# Reshaping a minibinder for a PadR family regulator

The target is a PadR family transcriptional regulator from the Terrabacteria group.

Target sequence: MTTKILKLTPLTEATYYTLLALNEPLHGYGIIKKVEEMTSGRLILAAGTLYGVLTSLQKYQLIELDHEEEDNKKKKVYRITPLGRDLLDYELRRLEEMVANGKRGVSK

Starting binder: SEEEFDEEEFEELLKKINDEDKKYMFQFMWNALQDAEDPEQREEIRKEFLKFVKEIRKALKKDKNKKQ

Structure prediction before any mutation:
Amino acid sequence: MTTKILKLTPLTEATYYTLLALNEPLHGYGIIKKVEEMTSGRLILAAGTLYGVLTSLQKYQLIELDHEEEDNKKKKVYRITPLGRDLLDYELRRLEEMVANGKRGVSK
Amino acid sequence: SEEEFDEEEFEELLKKINDEDKKYMFQFMWNALQDAEDPEQREEIRKEFLKFVKEIRKALKKDKNKKQ
Repeated sequence: MTTKILKLTPLTEATYYTLLALNEPLHGYGIIKKVEEMTSGRLILAAGTLYGVLTSLQKYQLIELDHEEEDNKKKKVYRITPLGRDLLDYELRRLEEMVANGKRGVSK
Repeated sequence: SEEEFDEEEFEELLKKINDEDKKYMFQFMWNALQDAEDPEQREEIRKEFLKFVKEIRKALKKDKNKKQ
């Protein structure tokens, strides 16, 4: 994974959960719904925030267009790329280290 | 009883947007609003969408003033 992609870390929660949600092909509202479900209502993405996240992730080839829906040809469906999955794995390892150190430092 | 932004108004305003990124963002937000099933999510998206409509209309008025 290149130095350019590593500069995107640490990921915001919006970016992290958007990438994670796109392990399955989803459109804009589908991502908002999935992120809310994964976080039990804690994180509700604003549509404008999500648009910016999607634009950035496409720029870095971390997600790609899966298809456009036939009945609404302007509705784009996205999915994660192998590079996007590599970034998720890197970020997950970083978070696991933080959790492990935090548990040791705070309590048993 | 409430004024709603319908599909005809959407298509008319969309045609007036010259900035391709704003045009794509406007379409993205419209699609999210149309697809929203959960009432709370739909209301939040609707508020955001209408705010963006106001910004688009303000930008269009500035463009007309510059051409005068």

Every structure and binding effect described here is a computational prediction, not a measurement.

## Around the target's Tyr29 and Gly28

Problem 1. The binder's loop residue Glu37 packs on target Tyr29, makes a backbone hydrogen bond with it and forms a salt bridge with target Lys33. Would p.Glu37Asp improve the starting design's predicted binding?

Solution. Yes, an improvement, and this becomes the running best. Asp37 keeps both polar links and trades the packing for a further hydrogen bond to Tyr29, which the shorter side chain may be better placed to make.

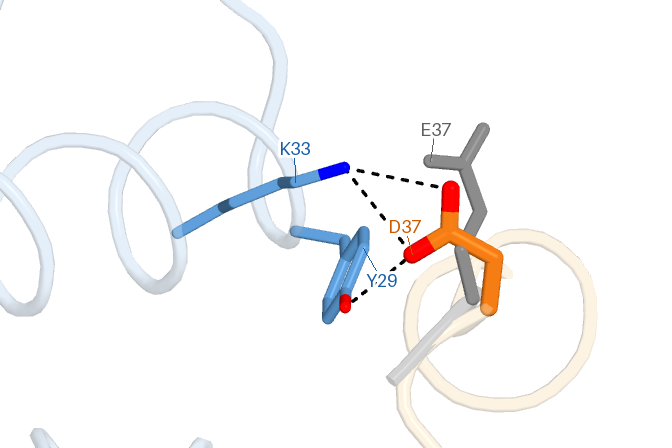
Replacement p.Glu37Asp beside target Tyr29 and Lys33, with the old side chain gray, the new one orange and target residues blue. Only one of the repeated predictions is pictured each time, with dashes for its possible hydrogen bonds; the text follows the consensus of the predictions, so the two can differ.

Problem 2. Binder Asp35 (helix 2) touches target His27 and Tyr29 and pairs with Lys75; binder Glu48 (helix 3) packs on target Ala46 and Ala47 and hydrogen-bonds to the Ala47 and Gly48 backbone. Is p.Asp35Gln with p.Glu48Phe expected to increase affinity?

Solution. No; a large decrease is expected. The complex cannot be modelled reliably. Losing either carboxylate could be responsible.

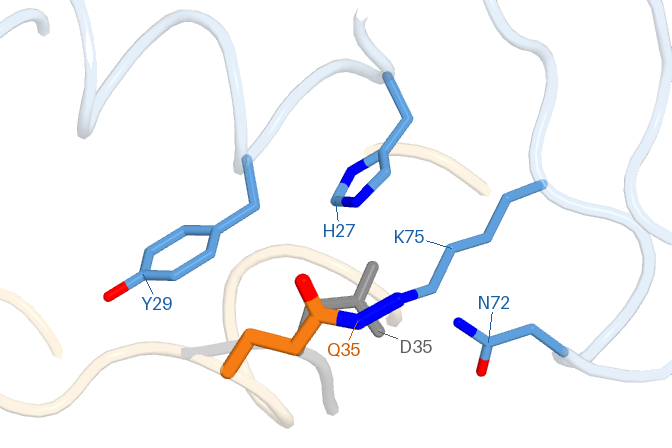
Replacement p.Asp35Gln near target His27, Tyr29 and Lys75.

Problem 3. Binder Glu11 (helix 1) has no stable target contact, and Ala32 (helix 2) only grazes target Tyr29. With p.Glu11Asp and p.Ala32Val, would predicted binding remain the same?

Solution. No, it would increase, and both replacements are kept. Val32 packs on target Gly28 and Tyr29, probably filling spare room. Asp11 forms a salt bridge with target Lys73, which binder Glu7, Phe10 and Gln27 also engage, although binder Asp37 loses its backbone bond. Neither replacement can be credited alone.

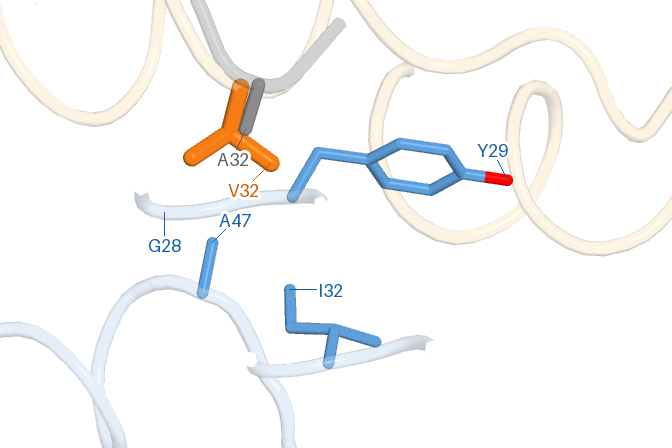
Replacement p.Ala32Val among target Gly28, Tyr29, Ile32 and Ala47.

Problem 4. Binder Phe28 (helix 2) lies against target Gly28, Leu50, Tyr51 and Leu54, while binder Asp37 hydrogen-bonds to target Tyr29. Is predicted binding enhanced by p.Phe28Ile with p.Asp37Asn?

Solution. No, greatly diminished, with no trustworthy binding mode. Isoleucine may underfill the ring's hydrophobic site, but the lost charge at position 37 could also matter.

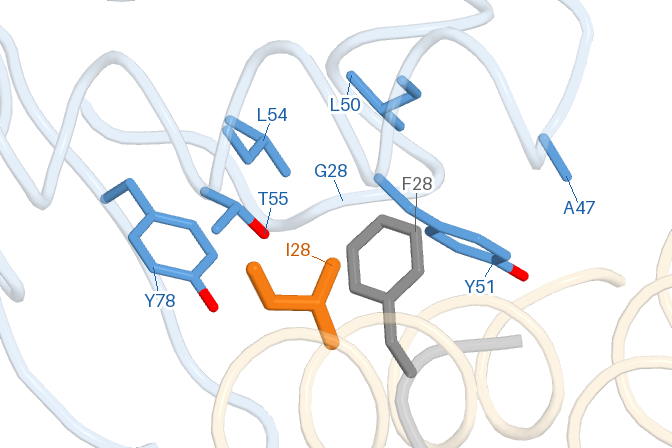
Replacement p.Phe28Ile among target Gly28, Leu50, Tyr51 and Leu54.

Problem 5. The binder's loop residue Ala36 rests on target Tyr29. Would swapping the running best for the p.Ala36Ile variant improve predicted binding?

Solution. No, a major setback. Ile36 still packs on Tyr29, but binder Glu7 and Phe10 leave target Lys73. Branched bulk in the loop may shift how the binder sits.

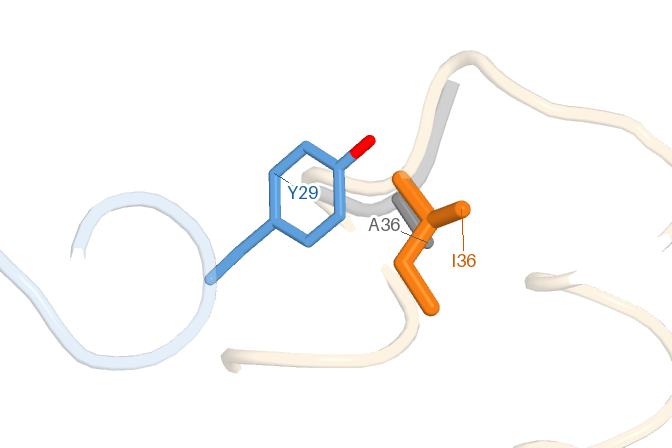
Replacement p.Ala36Ile against target Tyr29.

## The target's Tyr51, Ala47 and Lys73

Problem 6. In binder helix 2, Asp21 makes a backbone hydrogen bond with target Tyr51, and Met25 packs on it. Is p.Asp21Val with p.Met25Trp expected to increase affinity?

Solution. No; a large decrease is expected. Trp25 still meets Tyr51, but Val21 holds no contact. Binder Tyr24 reaches target Gln58, Lys76 and Tyr78 while helix 1 loses contacts with target Lys73, suggesting an unfavorable shift of the binder.

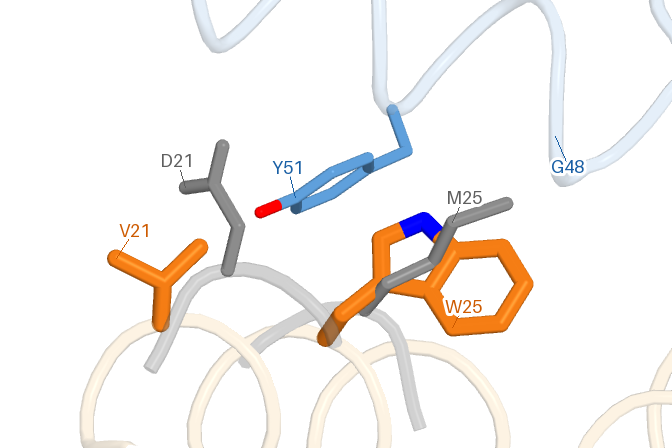
Replacements p.Asp21Val and p.Met25Trp near target Gly48 and Tyr51.

Problem 7. Binder Met25 packs on target Tyr51; binder Gln27 (helix 2) packs on target Lys73 and hydrogen-bonds to its backbone. With p.Met25Trp and p.Gln27Leu, would predicted binding remain the same?

Solution. No, it would decrease. Trp25 stays on Tyr51, but Leu27 lacks a hydrogen-bonding side chain and disengages. Binder Asn31 and Glu48 also lose bonds to the target backbone. Tryptophan is common to this step and the previous one, but is never tested alone.

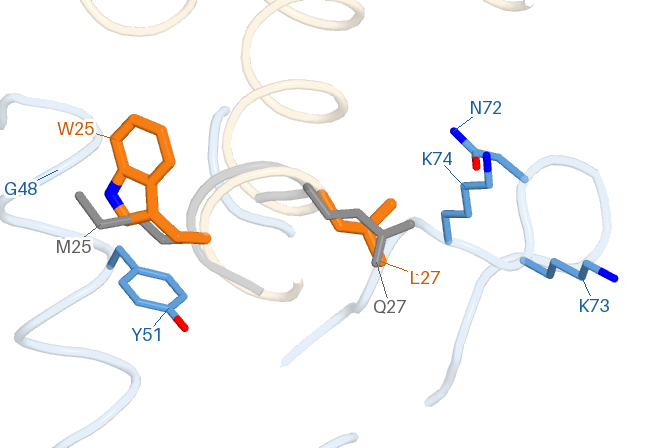
Replacements p.Met25Trp and p.Gln27Leu with target Tyr51 and Lys73.

Problem 8. Binder Glu48 packs on target Ala46 and Ala47 and hydrogen-bonds to the Ala47 and Gly48 backbone. Is predicted binding enhanced by p.Glu48His?

Solution. No, diminished. His48 makes no lasting contact, and binder Met29 also leaves Ala47, though binder Val32 reaches it. Backbone amides at the start of a helix, as here, probably suit a carboxylate better than a ring.

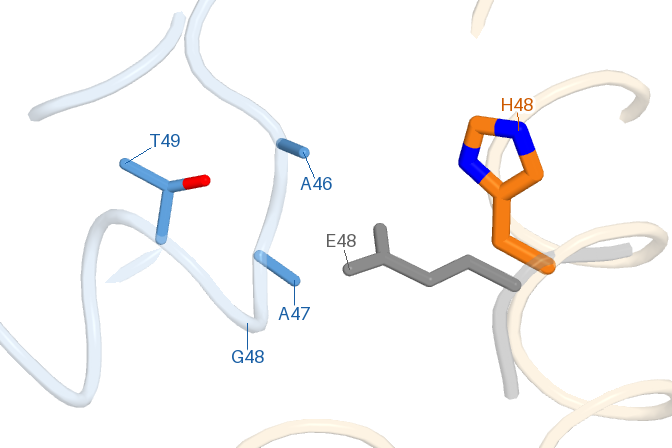
Replacement p.Glu48His beside target Ala46, Ala47 and Gly48.

Problem 9. Binder Trp30 (helix 2) packs on target Lys73; binder Asp35 hydrogen-bonds to target His27, touches Tyr29 and pairs with Lys75. Would p.Trp30Ile with p.Asp35Gly improve predicted binding over the running best?

Solution. No, a major setback. Ile30 disengages, Gly35 only brushes His27 and Tyr29, and binder Glu7, Phe10 and Gln27 lose contacts with Lys73. Both replacements remove interacting surface, and glycine may also loosen the helix.

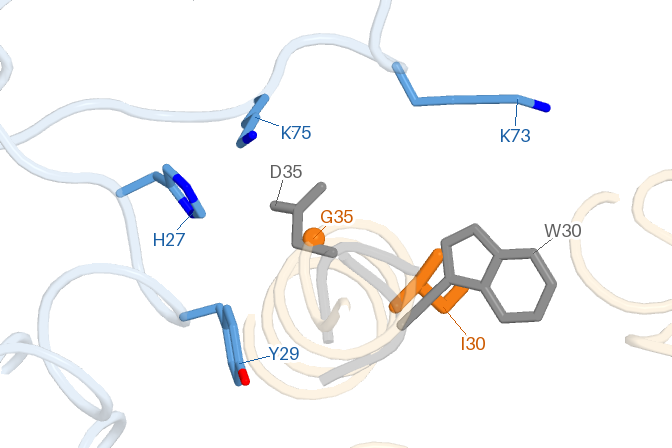
Replacements p.Trp30Ile and p.Asp35Gly with target His27, Tyr29, Lys73 and Lys75.

## Where binder helices 2 and 3 meet the target

Problem 10. Binder Ile45 (helix 3) packs on target Tyr29. Is p.Ile45Met expected to increase affinity?

Solution. No; essentially no change is expected, so Ile45 stays. Met45 touches Tyr29 and also target Ile32, while binder Glu48 slips off target Ala46. Either hydrophobic side chain seems adequate.

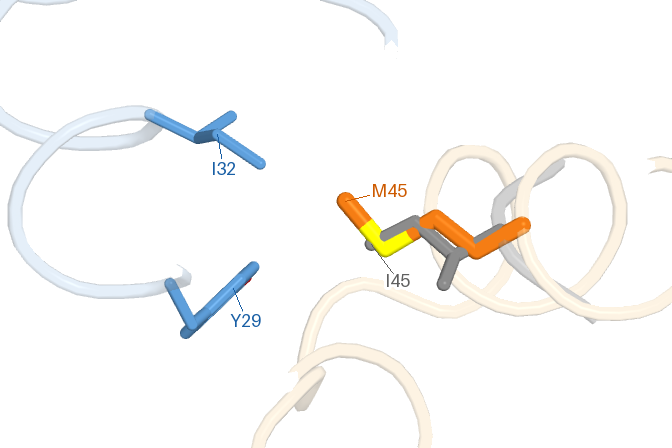
Replacement p.Ile45Met beside target Tyr29 and Ile32.

Problem 11. Binder Val32 sits against target Gly28 and Tyr29. If p.Val32Trp were the only difference from the running best, would predicted binding remain the same?

Solution. No, it would decrease sharply, and no dependable complex emerges. A space that accepts valine is probably too tight for an indole ring.

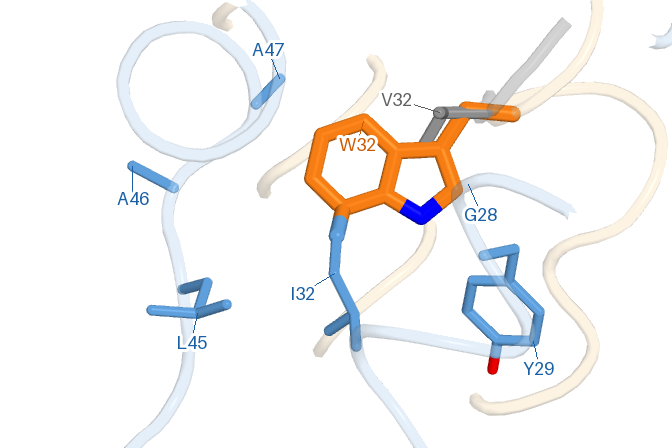
Replacement p.Val32Trp among target Gly28, Tyr29, Ile32 and Ala47.

Problem 12. Binder Asn31 (helix 2) hydrogen-bonds to the backbone of target Lys73 and packs on Lys75; binder Glu48 holds target Ala46 through Gly48. Is predicted binding enhanced by p.Asn31Lys with p.Glu48Tyr?

Solution. No, greatly diminished, and the binder's placement becomes uncertain. Lys31 may be repelled by the target's lysines, and tyrosine may be a poor substitute for the carboxylate.

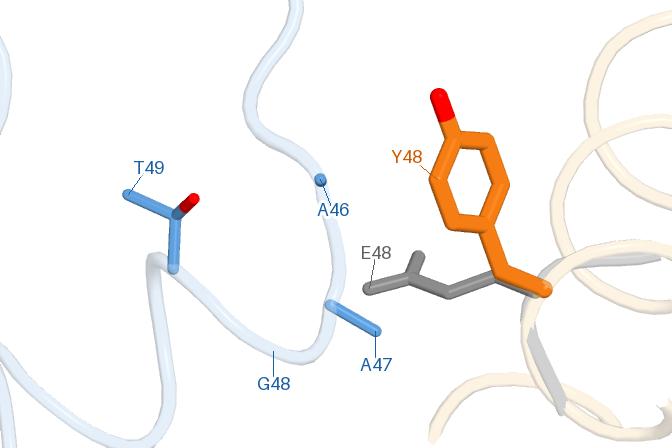
Replacement p.Glu48Tyr, overlaid on the earlier design's pose, near target Ala46, Ala47 and Gly48.

## The target's Tyr51 and lysine cluster

Problem 13. Binder Met25 packs on target Tyr51. Would swapping the running best for the p.Met25Glu variant improve predicted binding?

Solution. No, it is a lateral change, and Met25 stays. Glu25 keeps the packing and adds a backbone hydrogen bond with Tyr51, while binder Glu7 stops packing on target Lys73. A flexible chain seems sufficient here, even a charged one.

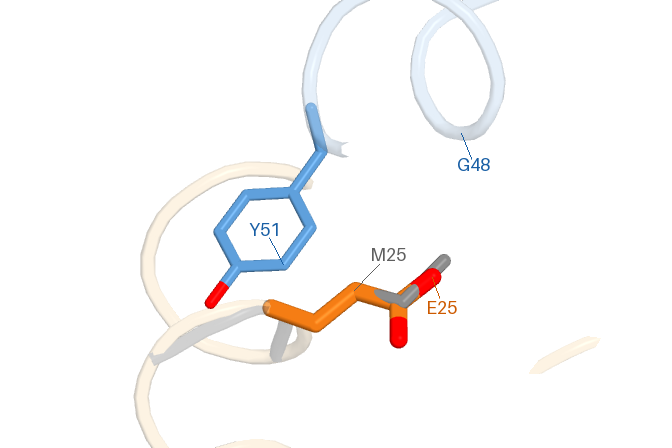
Replacement p.Met25Glu near target Gly48 and Tyr51.

Problem 14. Binder Asp35 bonds to target His27 and Lys75, and binder Glu48 to the backbone of target Ala47 and Gly48. Is p.Asp35Asn with p.Glu48Arg expected to increase affinity?

Solution. No; a large decrease is expected. Asn35 merely packs on target His27 and Tyr29, and Arg48 on target Ala46. Asparagine nearly matches aspartate in shape, so charge probably matters, though this step cannot separate the two positions.

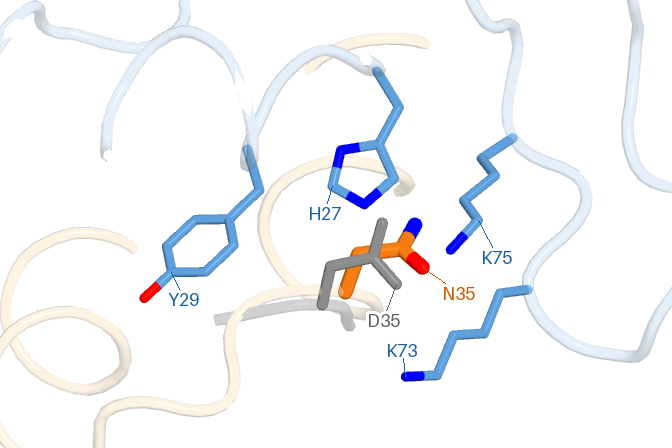
Replacement p.Asp35Asn near target His27, Tyr29 and Lys75.

Problem 15. Binder Asn31 bonds to the backbone of target Lys73, and binder Asp35 to target His27 and Lys75. With p.Asn31Arg and p.Asp35Ala, would predicted binding remain the same?

Solution. No, it would decrease sharply. Arg31 bonds to the backbone of target Lys74 instead, Ala35 touches only target Tyr29, and binder Glu7 and Phe10 leave Lys73. Both replacements make the binder more positive beside these lysines, a likely penalty.

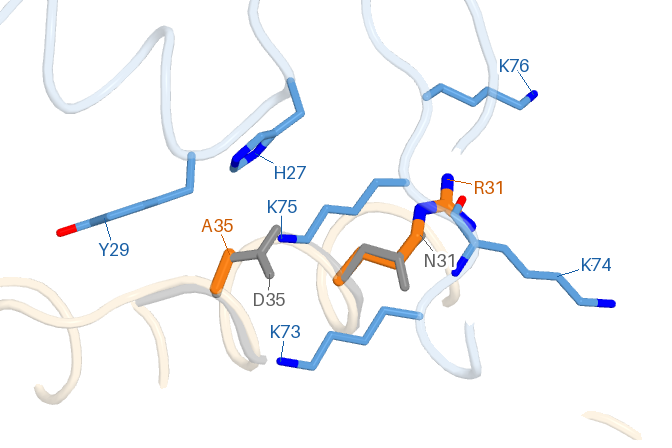
Replacements p.Asn31Arg and p.Asp35Ala with target His27, Tyr29, Lys73, Lys74 and Lys75.

Problem 16. Binder Glu3, in the N-terminal loop, has no stable target contact; binder Tyr24 (helix 2) packs on target Tyr51. Is predicted binding enhanced by p.Glu3Asn with p.Tyr24Glu?

Solution. Yes, enhanced, and both replacements are kept. Asn3 remains away from the target and Glu24 still packs on Tyr51, so the contacts do not explain the gain. Attraction to nearby target Lys76 is only a possibility.

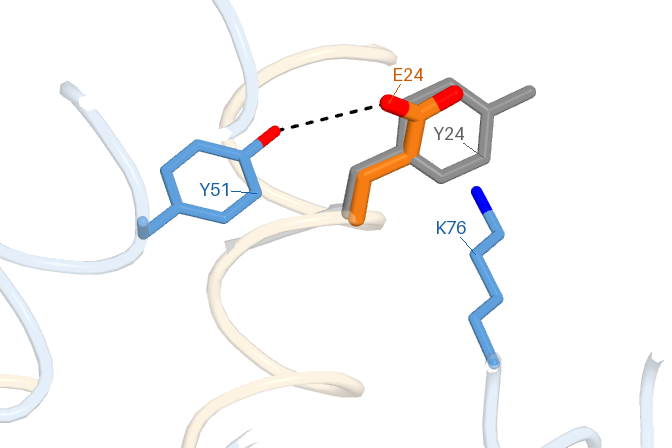
Replacement p.Tyr24Glu near target Tyr51 and Lys76.

## What this target wants

The best design carries p.Glu3Asn, p.Glu11Asp, p.Tyr24Glu, p.Ala32Val and p.Glu37Asp. Its interface is confidently modelled, and it is predicted to bind far better than the starting design.

Final binder: SENEFDEEEFDELLKKINDEDKKEMFQFMWNVLQDADDPEQREEIRKEFLKFVKEIRKALKKDKNKKQ

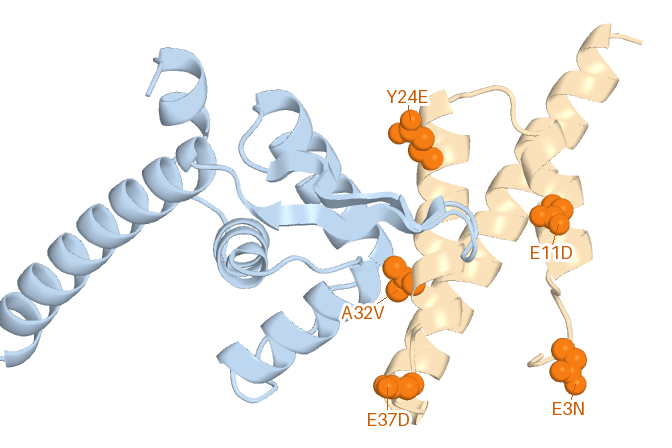
The final complex, with the target pale blue, the binder pale orange and side chains that differ from the start as orange spheres.

The predictions favor a closely fitted hydrophobic center: binder Phe28 against target Gly28, Leu50, Tyr51 and Leu54, with modest side chains at binder positions 32 and 36 and a hydrophobic one at 45 around target Tyr29. Beside target Tyr51, binder positions 24 and 25 both accept glutamate.

Around that center, they favor acids: binder Asp35 for target His27 and Lys75, Asp37 for target Tyr29, and Glu48 for the target's Ala47 and Gly48 backbone. Target Lys73 is held by binder Glu7 and Asp11, packed by Phe10 and Trp30, and hydrogen-bonded by Gln27 and Asn31.

Single replacements argue against tryptophan at binder position 32, isoleucine at 36 and histidine at 48. Paired replacements argue, less decisively, against shrinking Phe28, neutralizing Asp35, putting tryptophan at 25 or placing positive charge at 31.